# Editing a minibinder against a Spirosoma protein

The target is the viral A-type inclusion protein from Spirosoma, or possibly one domain of it.

Target sequence: MNQVKTAITIVLGFALVACQSNSSTGSEGSSAESTEQATTSSSAIADVEKQIMAVHDSVMPAMSDLMRLRKQINQQLTELDAKPASKELTQRKEQGRNLTAELTKAEEGMMAWMHQYNGDTLKTLSEDKALDYLKDQHQKVNAMSQLMRKSITDAQTYLK

Starting binder: SEEIFDRIARILDKLAGRGNKIIVRFFRYMFGPLFRELEAADDDDDKDEVIEDLIEFLRQMLKYFDDDEVRRAIQRLIKIAEERKNN

Predicted structure:
């Protein structure tokens, strides 16, 4: 029974509805030229918010894989500790410890980003500052996503 | 069908109403599959694995929420889950 590995897949599908329903650009707004810049700025803000959420939602399934891989590596380290020491085992254990540290760093980085990312901050900012904030957050969530993917791939290679 | 997951959902709804929407979205994503796995589990070993993962996510929630009422509710759920794992 491989519940944890498959339970994180996007079976629920409600993330698609959330992305579509938050785009407010589909209504009658073509009457005033003076609001064209404001409408364009609001659309740009919504687009970056959607990109941020898409990145976040695309890596959430990997969080359970990350936790499973860390548990698997830790189990192997325990088994290696029961064996007679050798240079090869010492190198294998050091590699395993480094990988569990990388997995933990990736997990903590994504959790920290989720904790500090605050949609209410956008409401207090001018449009220019809101866009700057979102571009910064987009870069941060992309960096966390890449860290997670790398740590997972490295752990999978190690466990082969 | 598990009352623990109903209580988790109510805590997350309250937290989302307090502006913790992004991290609440994450926990909803993680707990949903766990609920389905627990309902589908046929034996106690499979249930214990799901309950252990549940406890881990509840402990993660404690790291991110300072409200005493919410923290006590989460801690109570952890104790309930630990008791079920030991059955």
């Amino acid at each position: 029974m491989n519940q944890v590995k498959t339970a994180i897949t996007i079976v629920l599908g409600f993330a698609l509805v959330a992305c579509q329903s938050n785009s407010s650009t589909g209504s009658e707004g073509s009457s005033a030229e003076s609001t064209e810049q404001a409408t364009t700025s609001s659309s740009a803000i919504a687009d970056v918010e959607k990109q941020i959420m898409a990145v976040h939602d695309s890596v959430m399934p990997a969080m359970s894989d990350l936790m499973r891989l860390r548990k698997q590596i830790n189990q192997q380290l325990t088994e290696l500790d029961a064996k007679p020491a050798s240079k090869e085992l010492t190198q294998r254990k050091e590699q395993g410890r480094n990988l569990t540290a990388e997995l933990t760093k990736a997990e903590e980085g994504m959790m920290a980003w989720m904790h500090q990312y605050n949609g209410d901050t956008l409401k207090t900012l001018s449009e220019d500052k809101a866009l700057d904030y979102l571009k910064d957050q987009h870069q941060k969530v992309n960096a966390m996503s890449q860290l997670m993917r790398k740590s997972i791939t490295d752990a999978q290679t190690y466990l082969k | 069908s598990e009352e623990i997951f109903d209580r988790i959902a109510r805590i997350l709804d309250k937290l989302a109403g307090r502006g913790n929407k992004i991290i609440v979205r994450f926990f909803r994503y993680m707990f949903g599959p766990l609920f389905r796995e627990l309902e589908a589990a046929d034996d106690d070993d499979d249930k214990d694995e799901v309950i252990e993962d549940l406890i881990e996510f509840l402990r993660q929630m404690l790291k991110y929420f300072d409200d005493d009422e919410v923290r006590r509710a989460i801690q109570r759920l952890i104790k309930i889950a630990e008791e079920r794992k030991n059955n």

All structures and effects of edits described here are computed predictions, not measurements.

## Helix 2 and the target's methionines

What does p.Phe26Asn do in the binder's second helix? It is predicted to impair binding relative to the starting design, which is the reference until an edit improves on it. Phe26 lies against target Met60, Met63, Met111 and Met114, while Asn26 reaches only Met60 and Met114 in a shifted pose. The small polar side chain probably leaves greasy surface uncovered.

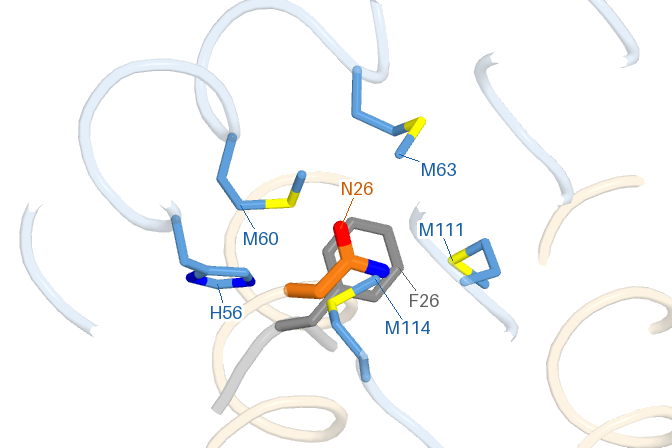
The binder's p.Phe26Asn among target Met60, Met63, Met111 and Met114, with the old side chain gray, the new one orange and target residues blue. Only one of the repeated predictions is pictured each time, with dashes for its possible hydrogen bonds; a bond that most other predictions lack is treated as absent in the text.

How does the binder fare with p.Ile22Val, p.Tyr29Gln, p.Asp42Phe and p.Asp46Ile? Predicted affinity falls. In the reference, helix 2 sets Ile22 against target Met53, Trp113, Met114 and Tyr117, and Tyr29 against target Met60 and Pro61; the two aspartates contribute little contact. The variant cannot be placed reliably, so reduced hydrophobic packing is only a guess at the cause.

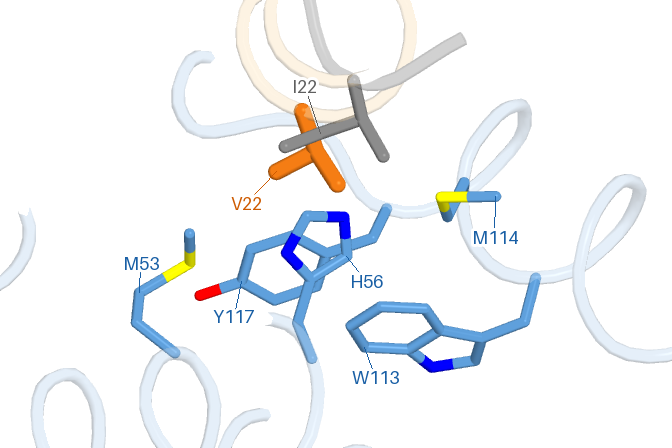
The p.Ile22Val edit beside target Met53, Trp113, Met114 and Tyr117.

What about a larger ring, p.Phe26Trp? The predicted effect is strongly negative, and no dependable pose emerges. Tryptophan may be too bulky for the space phenylalanine occupies among the target's methionines.

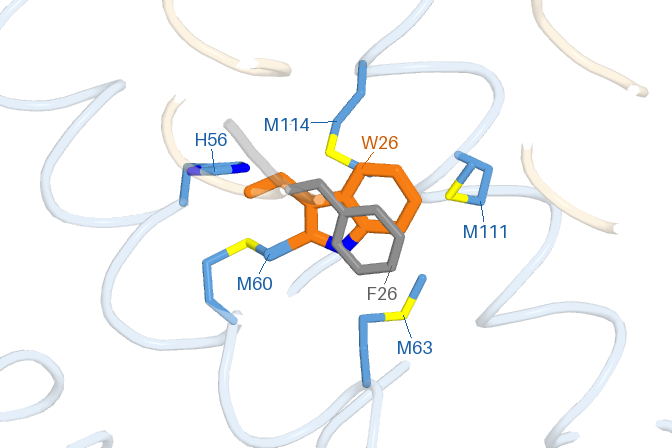
The p.Phe26Trp edit with target Met60, Met63, Met111 and Met114.

What follows from combining p.Ile22Gln, p.Arg25Lys, p.Phe27Leu and p.Glu49Asp? The set is predicted to destabilize the complex severely, leaving its arrangement uncertain. In the reference, binder Arg25 forms a salt bridge with target Asp57, while binder Phe27 and Glu49 only graze the target. Putting a polar glutamine into Ile22's hydrophobic site is a plausible cause, though this step cannot separate the edits.

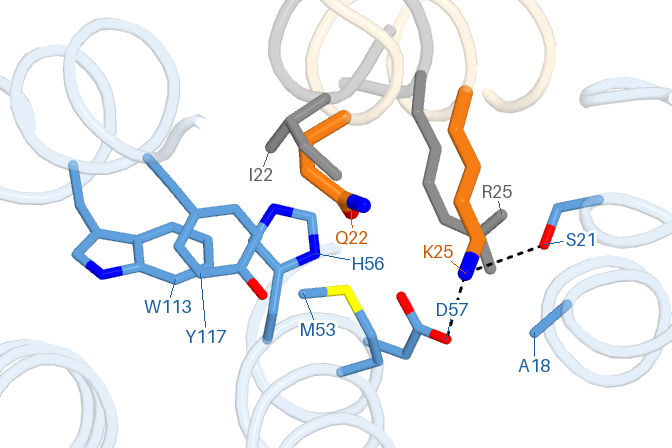
The p.Ile22Gln and p.Arg25Lys edits near target Met53, His56, Asp57, Trp113 and Tyr117.

## The loops and the edges of the interface

Does p.Ala41Glu, in a binder loop, make a difference? Predicted affinity stays about level, so the edit is dropped. Ala41 has no stable partner, and Glu41 merely brushes target Val4. As the pose shifts, binder Asn20 and Ile22 pick up target Asn118, but binder Ile23 loses target His115 and Phe26 loses target Met63 and Met111. These changes may offset each other.

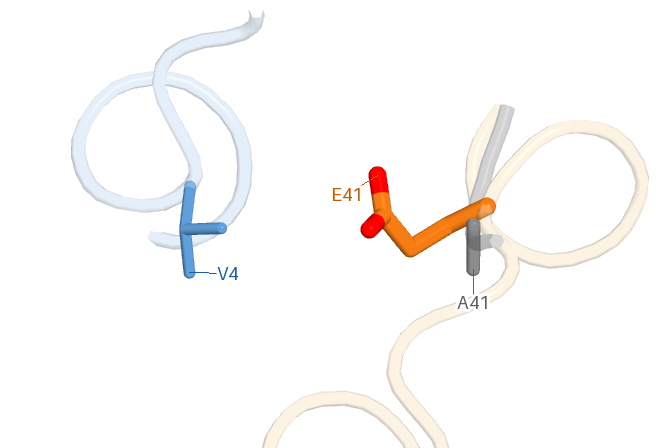
The p.Ala41Glu edit near target Val4, with the old binder overlaid on the new pose.

What happens with p.Asp6Arg, p.Asn20Pro and p.Pro33Glu? They are predicted to improve binding, and all three enter the reference. Position 6, in helix 1, stays clear of the target. Loop residue Pro20 lightly touches target Met114, His115 and Tyr117, where Asn20 had no lasting contact, and position 33 gives up a faint touch on target Ile8.

These contacts explain little. Proline may stiffen the loop leading into helix 2, and removing a proline from within that helix may steady it, but neither idea is tested alone.

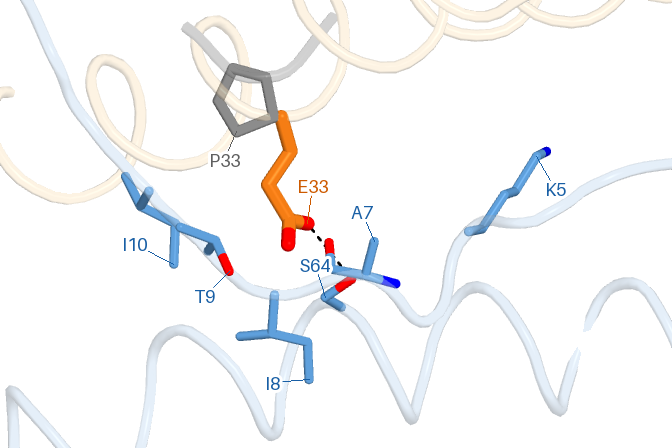
The p.Pro33Glu edit with target Ile8, its neighbours and Ser64.

How does helix 2 take p.Phe26Pro, p.Glu33Ala and p.Glu37Met? The variant badly underperforms in silico. Pro26 still lies among the target's methionines, Ala33 gains target Ser64, and Met37 grazes target Arg68. However, the binder shifts, separating its Arg25, Met30 and Phe57 from target Met53, Ser64 and Met67, respectively. Proline cannot donate a backbone hydrogen bond, so it may distort the helix here.

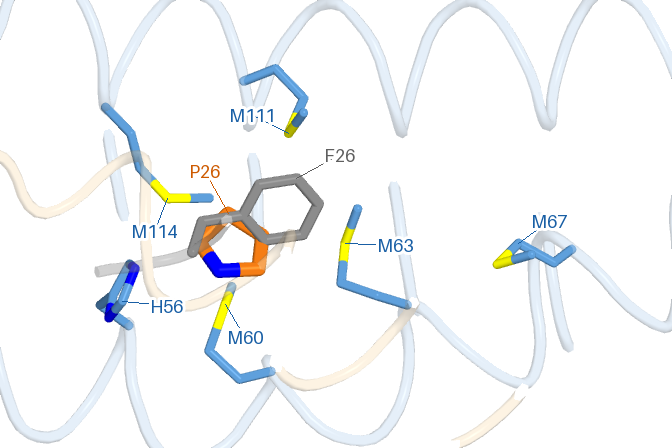
The p.Phe26Pro edit amid target Met60, Met63, Met67, Met111 and Met114.

Where do p.Leu12Glu, p.Ala16Arg, p.Glu49Gln and p.Tyr64Phe lead? The predicted effect is negative. Binder positions 12 and 16 stay off the interface, and Gln49 only skims target Lys5 and Lys71. In helix 3, Phe64 keeps the tyrosine's packing on target Met111 and His115. The loss may be indirect, since binder Ile23 leaves target Met111 and binder Phe57 leaves target Met67.

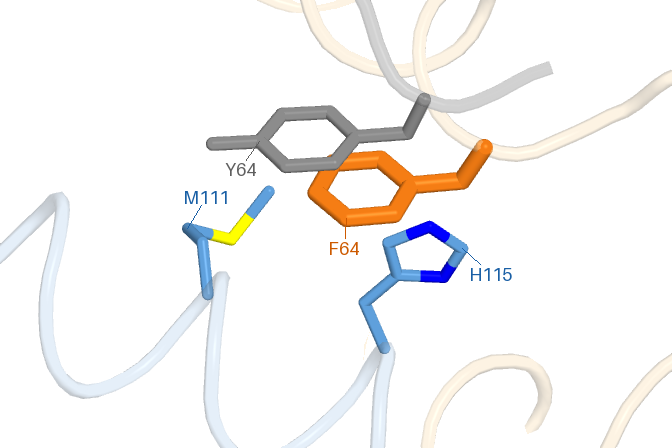
The p.Tyr64Phe edit against target Met111 and His115.

What do p.Tyr29His, p.Arg36Glu and p.Glu37Tyr do to helix 2? Predicted affinity falls sharply. His29 retains the tyrosine's partners, target Met60 and Pro61, though its smaller, more polar ring may cover them less well. Glu36 makes no lasting contact, and Tyr37 brushes target Arg68. Helix 3 also resettles: despite some new packing, its Gln60 loses a hydrogen bond to target Glu107 and its Tyr64 leaves target His115. No single edit can be blamed.

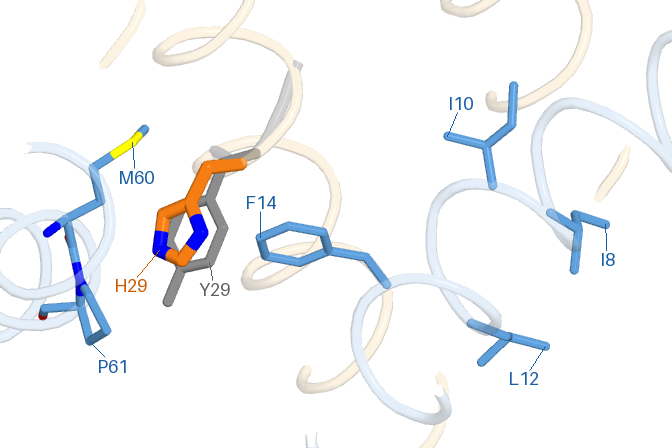
The p.Tyr29His edit with target Met60 and Pro61.

What is the effect of p.Arg25Lys, p.Tyr29Phe and p.Asp46Glu? Predicted binding is essentially unchanged, and the reference stands. Lys25 lets go of target Met53 but preserves the salt bridge to target Asp57. Phe29 covers target Met60 and Pro61 as tyrosine did, suggesting the hydroxyl is dispensable. In helix 3, position 46 loses only a marginal touch on target Gln3.

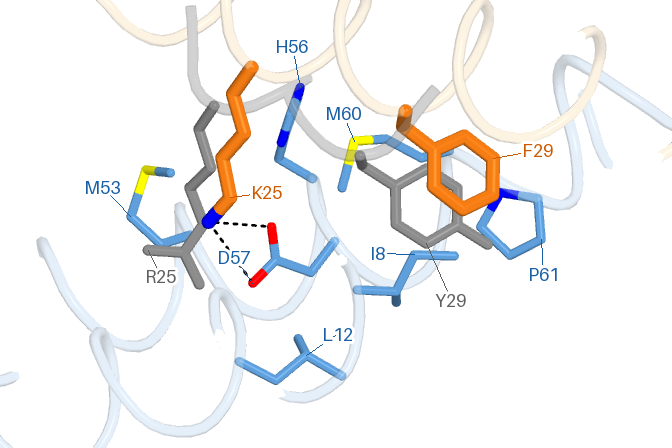
The p.Arg25Lys and p.Tyr29Phe edits facing target Met53, His56, Asp57, Met60 and Pro61.

How do p.Leu12Phe, p.Arg36Tyr and p.Glu37Gln compare? They are predicted to destabilize the complex. None of the original side chains holds the target consistently, and among the replacements only Tyr36 finds a partner, the target's own Leu12. The pose moves, but the contacts do not account for the decline.

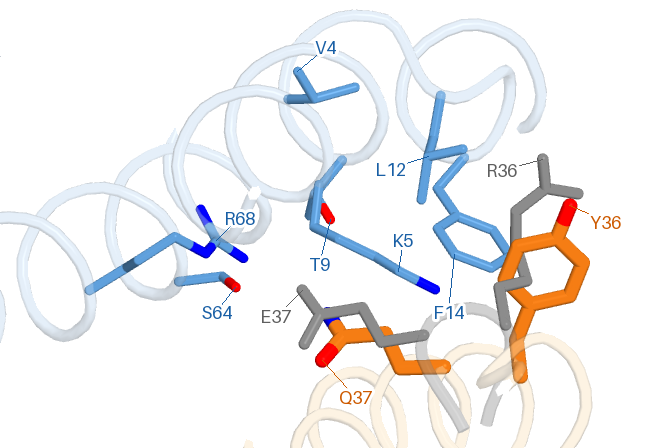
The p.Arg36Tyr and p.Glu37Gln edits with target residues including Leu12, Ser64 and Arg68.

And p.Glu49Asp by itself, in helix 3? The predicted effect is neutral, and the edit is not kept. Binder Glu49 has no regular partner in this reference, and the shorter acid only just reaches target Lys71, apparently too little to matter.

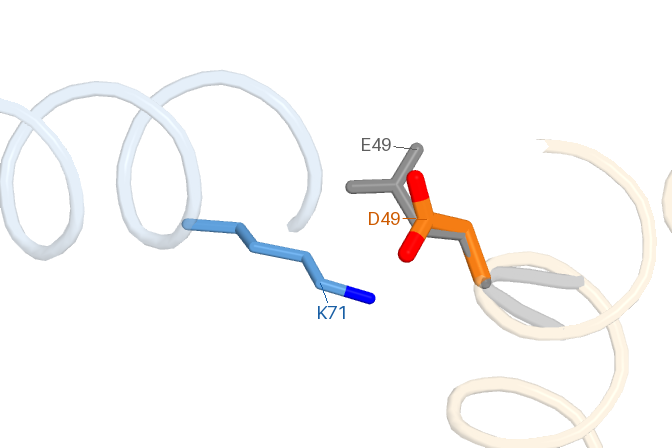
The p.Glu49Asp edit near target Lys71, with the old binder superimposed on the new pose.

## The start of helix 2

What does p.Ile22Pro bring? Predicted affinity rises, and this variant becomes the reference. Pro22 keeps isoleucine's packing on target Met53, His56, Trp113, Met114 and Tyr117, and adds a backbone hydrogen bond to His56. Proline often suits a helix's first turn, and here it may fix the backbone while still offering a nonpolar surface.

The pose adjusts too. Binder Pro20 gains target Glu49 and Met53, and binder Lys21 pairs with target Asp120, while binder Ile23 loses target Met111 and His115 and binder Met30 loses target Ser64.

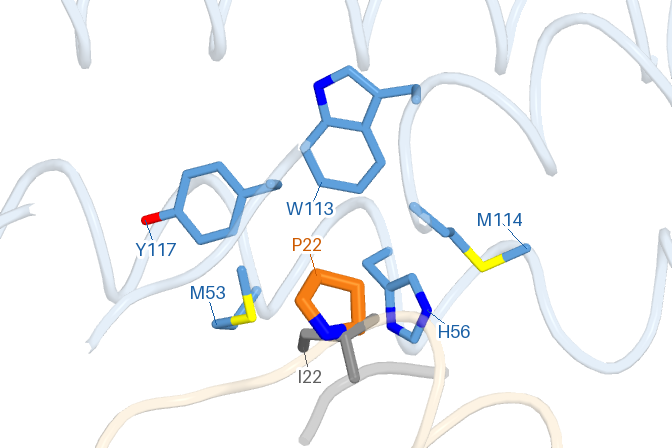
The p.Ile22Pro edit with target Met53, His56, Trp113, Met114 and Tyr117.

What comes of p.Ile23Ala, p.Phe27Met, p.Tyr29Phe and p.Glu33Ile? Together they are predicted to impair binding greatly. Ala23 still meets target Met114, though with less side chain, and Phe29 keeps target Met60 and Pro61. Position 27 loses its light touch on target Met111, while position 33 trades a graze of target Ser64 for packing on target Val11. Binder Pro20 and Lys21 also lose their newly gained contacts. Thinner packing near the helix's start may contribute, despite gains along helix 3.

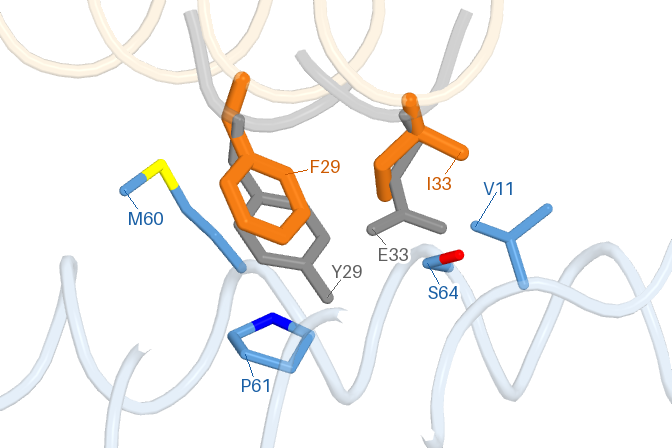
The p.Tyr29Phe and p.Glu33Ile edits with target Val11, Met60, Pro61 and Ser64, the old binder overlaid on the new pose.

Does p.Arg25Lys matter on its own? It performs much like the reference in silico, so arginine stays. Lysine drops the packing on target His56 but keeps target Met53 and the salt bridge to target Asp57. Either long, positive side chain seems to serve.

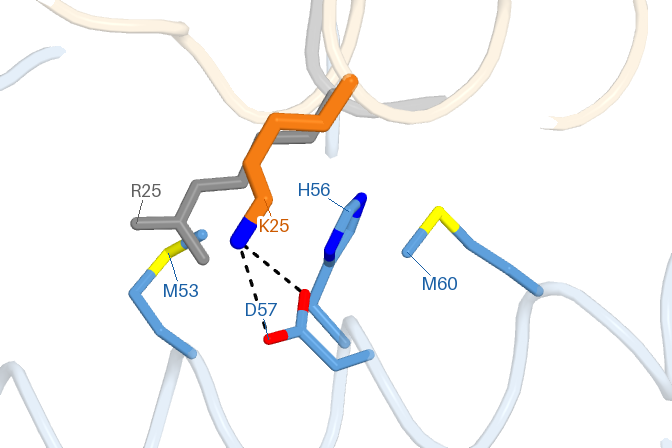
The p.Arg25Lys edit beside target Met53, His56 and Asp57.

## Helix 3 and the surface it shares with helix 2

What results from p.Ile23Val, p.Phe26Asn, p.Met61Asn and p.Phe65Met? The combination outperforms the reference in silico and replaces it. Val23 keeps target Met114 and adds His115. Asn61 in helix 3 and Met65 in the following loop both engage the target where their predecessors did not: Asn61 packs against Met111 and His115 and hydrogen-bonds to the latter, and Met65 also rests on His115. Binder Pro20 moves over to that histidine, while Lys21 switches its salt bridge from target Asp120 to target Glu49.

Asn26 again reaches only target Met60 and Met114. That edit alone lowered predicted affinity in the starting design, so the contacts around His115 may be compensating for it, or it may suit the new pose. The gain belongs to the set.

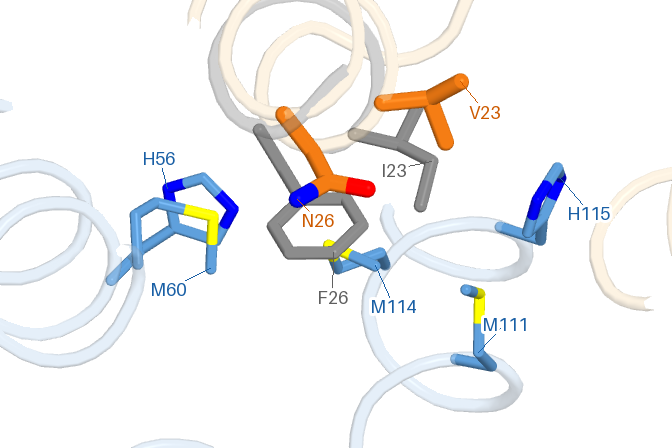
The p.Phe26Asn and p.Ile23Val edits with target Met60, Met111, Met114 and His115, the old binder superimposed on the new pose.

How does the complex respond to p.Leu34Phe, p.Asp42Lys and p.Glu49Ser? Its predicted stability hardly moves, and the edits are set aside. Binder positions 34 and 42 make no sustained contact before or after. Binder Glu49 forms a salt bridge with target Lys71 in this reference, and Ser49 substitutes a hydrogen bond, suggesting the charge is not essential.

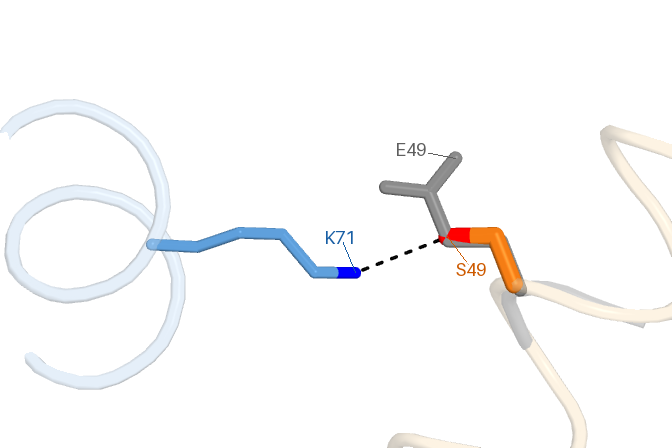
The p.Glu49Ser edit at target Lys71, with the old binder overlaid on the new pose.

What changes with p.Leu34Phe, p.Asp46Glu and p.Tyr64Leu? Predicted affinity is about the same, leaving the reference in place. Binder positions 34 and 46 remain off the interface. Leu64 keeps the tyrosine's hold on target Met111 and His115 but loses Ala112. Binder Gln60 gains packing on target Met111 and a hydrogen bond to target Glu107, which may make up the difference.

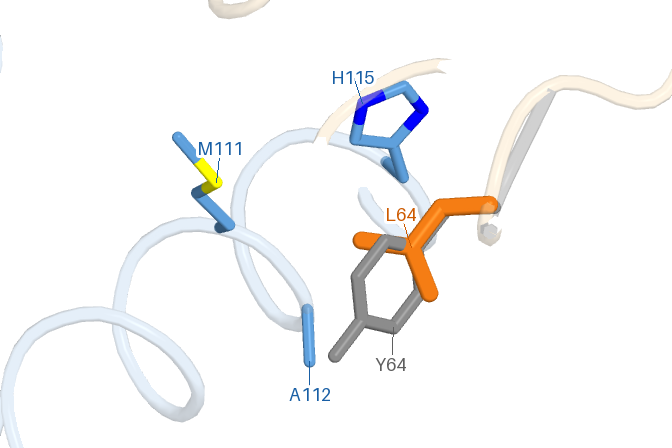
The p.Tyr64Leu edit against target Met111, Ala112 and His115, with the old binder superimposed on the new pose.

## What this target wants from a binder

The best design carries p.Asp6Arg, p.Asn20Pro, p.Ile22Pro, p.Ile23Val, p.Phe26Asn, p.Pro33Glu, p.Met61Asn and p.Phe65Met. It far outperforms the starting binder in silico, and its interface is modelled with confidence.

Final binder: SEEIFRRIARILDKLAGRGPKPVVRNFRYMFGELFRELEAADDDDDKDEVIEDLIEFLRQNLKYMDDDEVRRAIQRLIKIAEERKNN

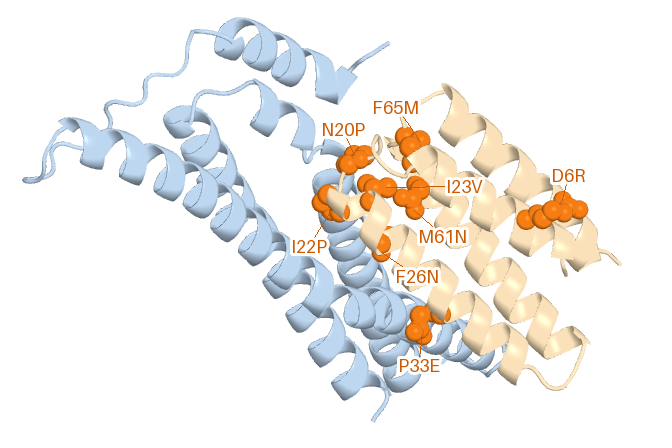
The whole final complex, with the target pale blue, the binder pale orange and side chains that differ from the start as orange spheres.

The predictions favor covering the target's methionine-rich surface with binder helices 2 and 3. Proline at binder position 22, against target Met53, His56, Trp113, Met114 and Tyr117, is the only improvement traced to a single edit. Binder position 29 suits tyrosine or phenylalanine over target Met60 and Pro61.

Around target His115, the favored arrangement combines nonpolar Pro20, Val23 and Met65 on the binder with a hydrogen-bonding Asn61. Binder Phe57 covers target Met111, as does position 64, where tyrosine or leucine appears adequate.

Complementary charges border this packing. Binder position 25 takes arginine or lysine opposite target Asp57, and binder Lys21 pairs with target Glu49. Binder Glu56 meets target Arg70, and binder Asp53 and Glu49 meet target Lys71, although position 49 tolerates serine.

The predictions argue against tryptophan at binder position 26, and favor asparagine there only in combination with other edits. Proline at 26, valine or glutamine at 22, alanine at 23, and histidine or glutamine at 29 also warrant caution, though each appears only within a set of edits that lowers predicted affinity.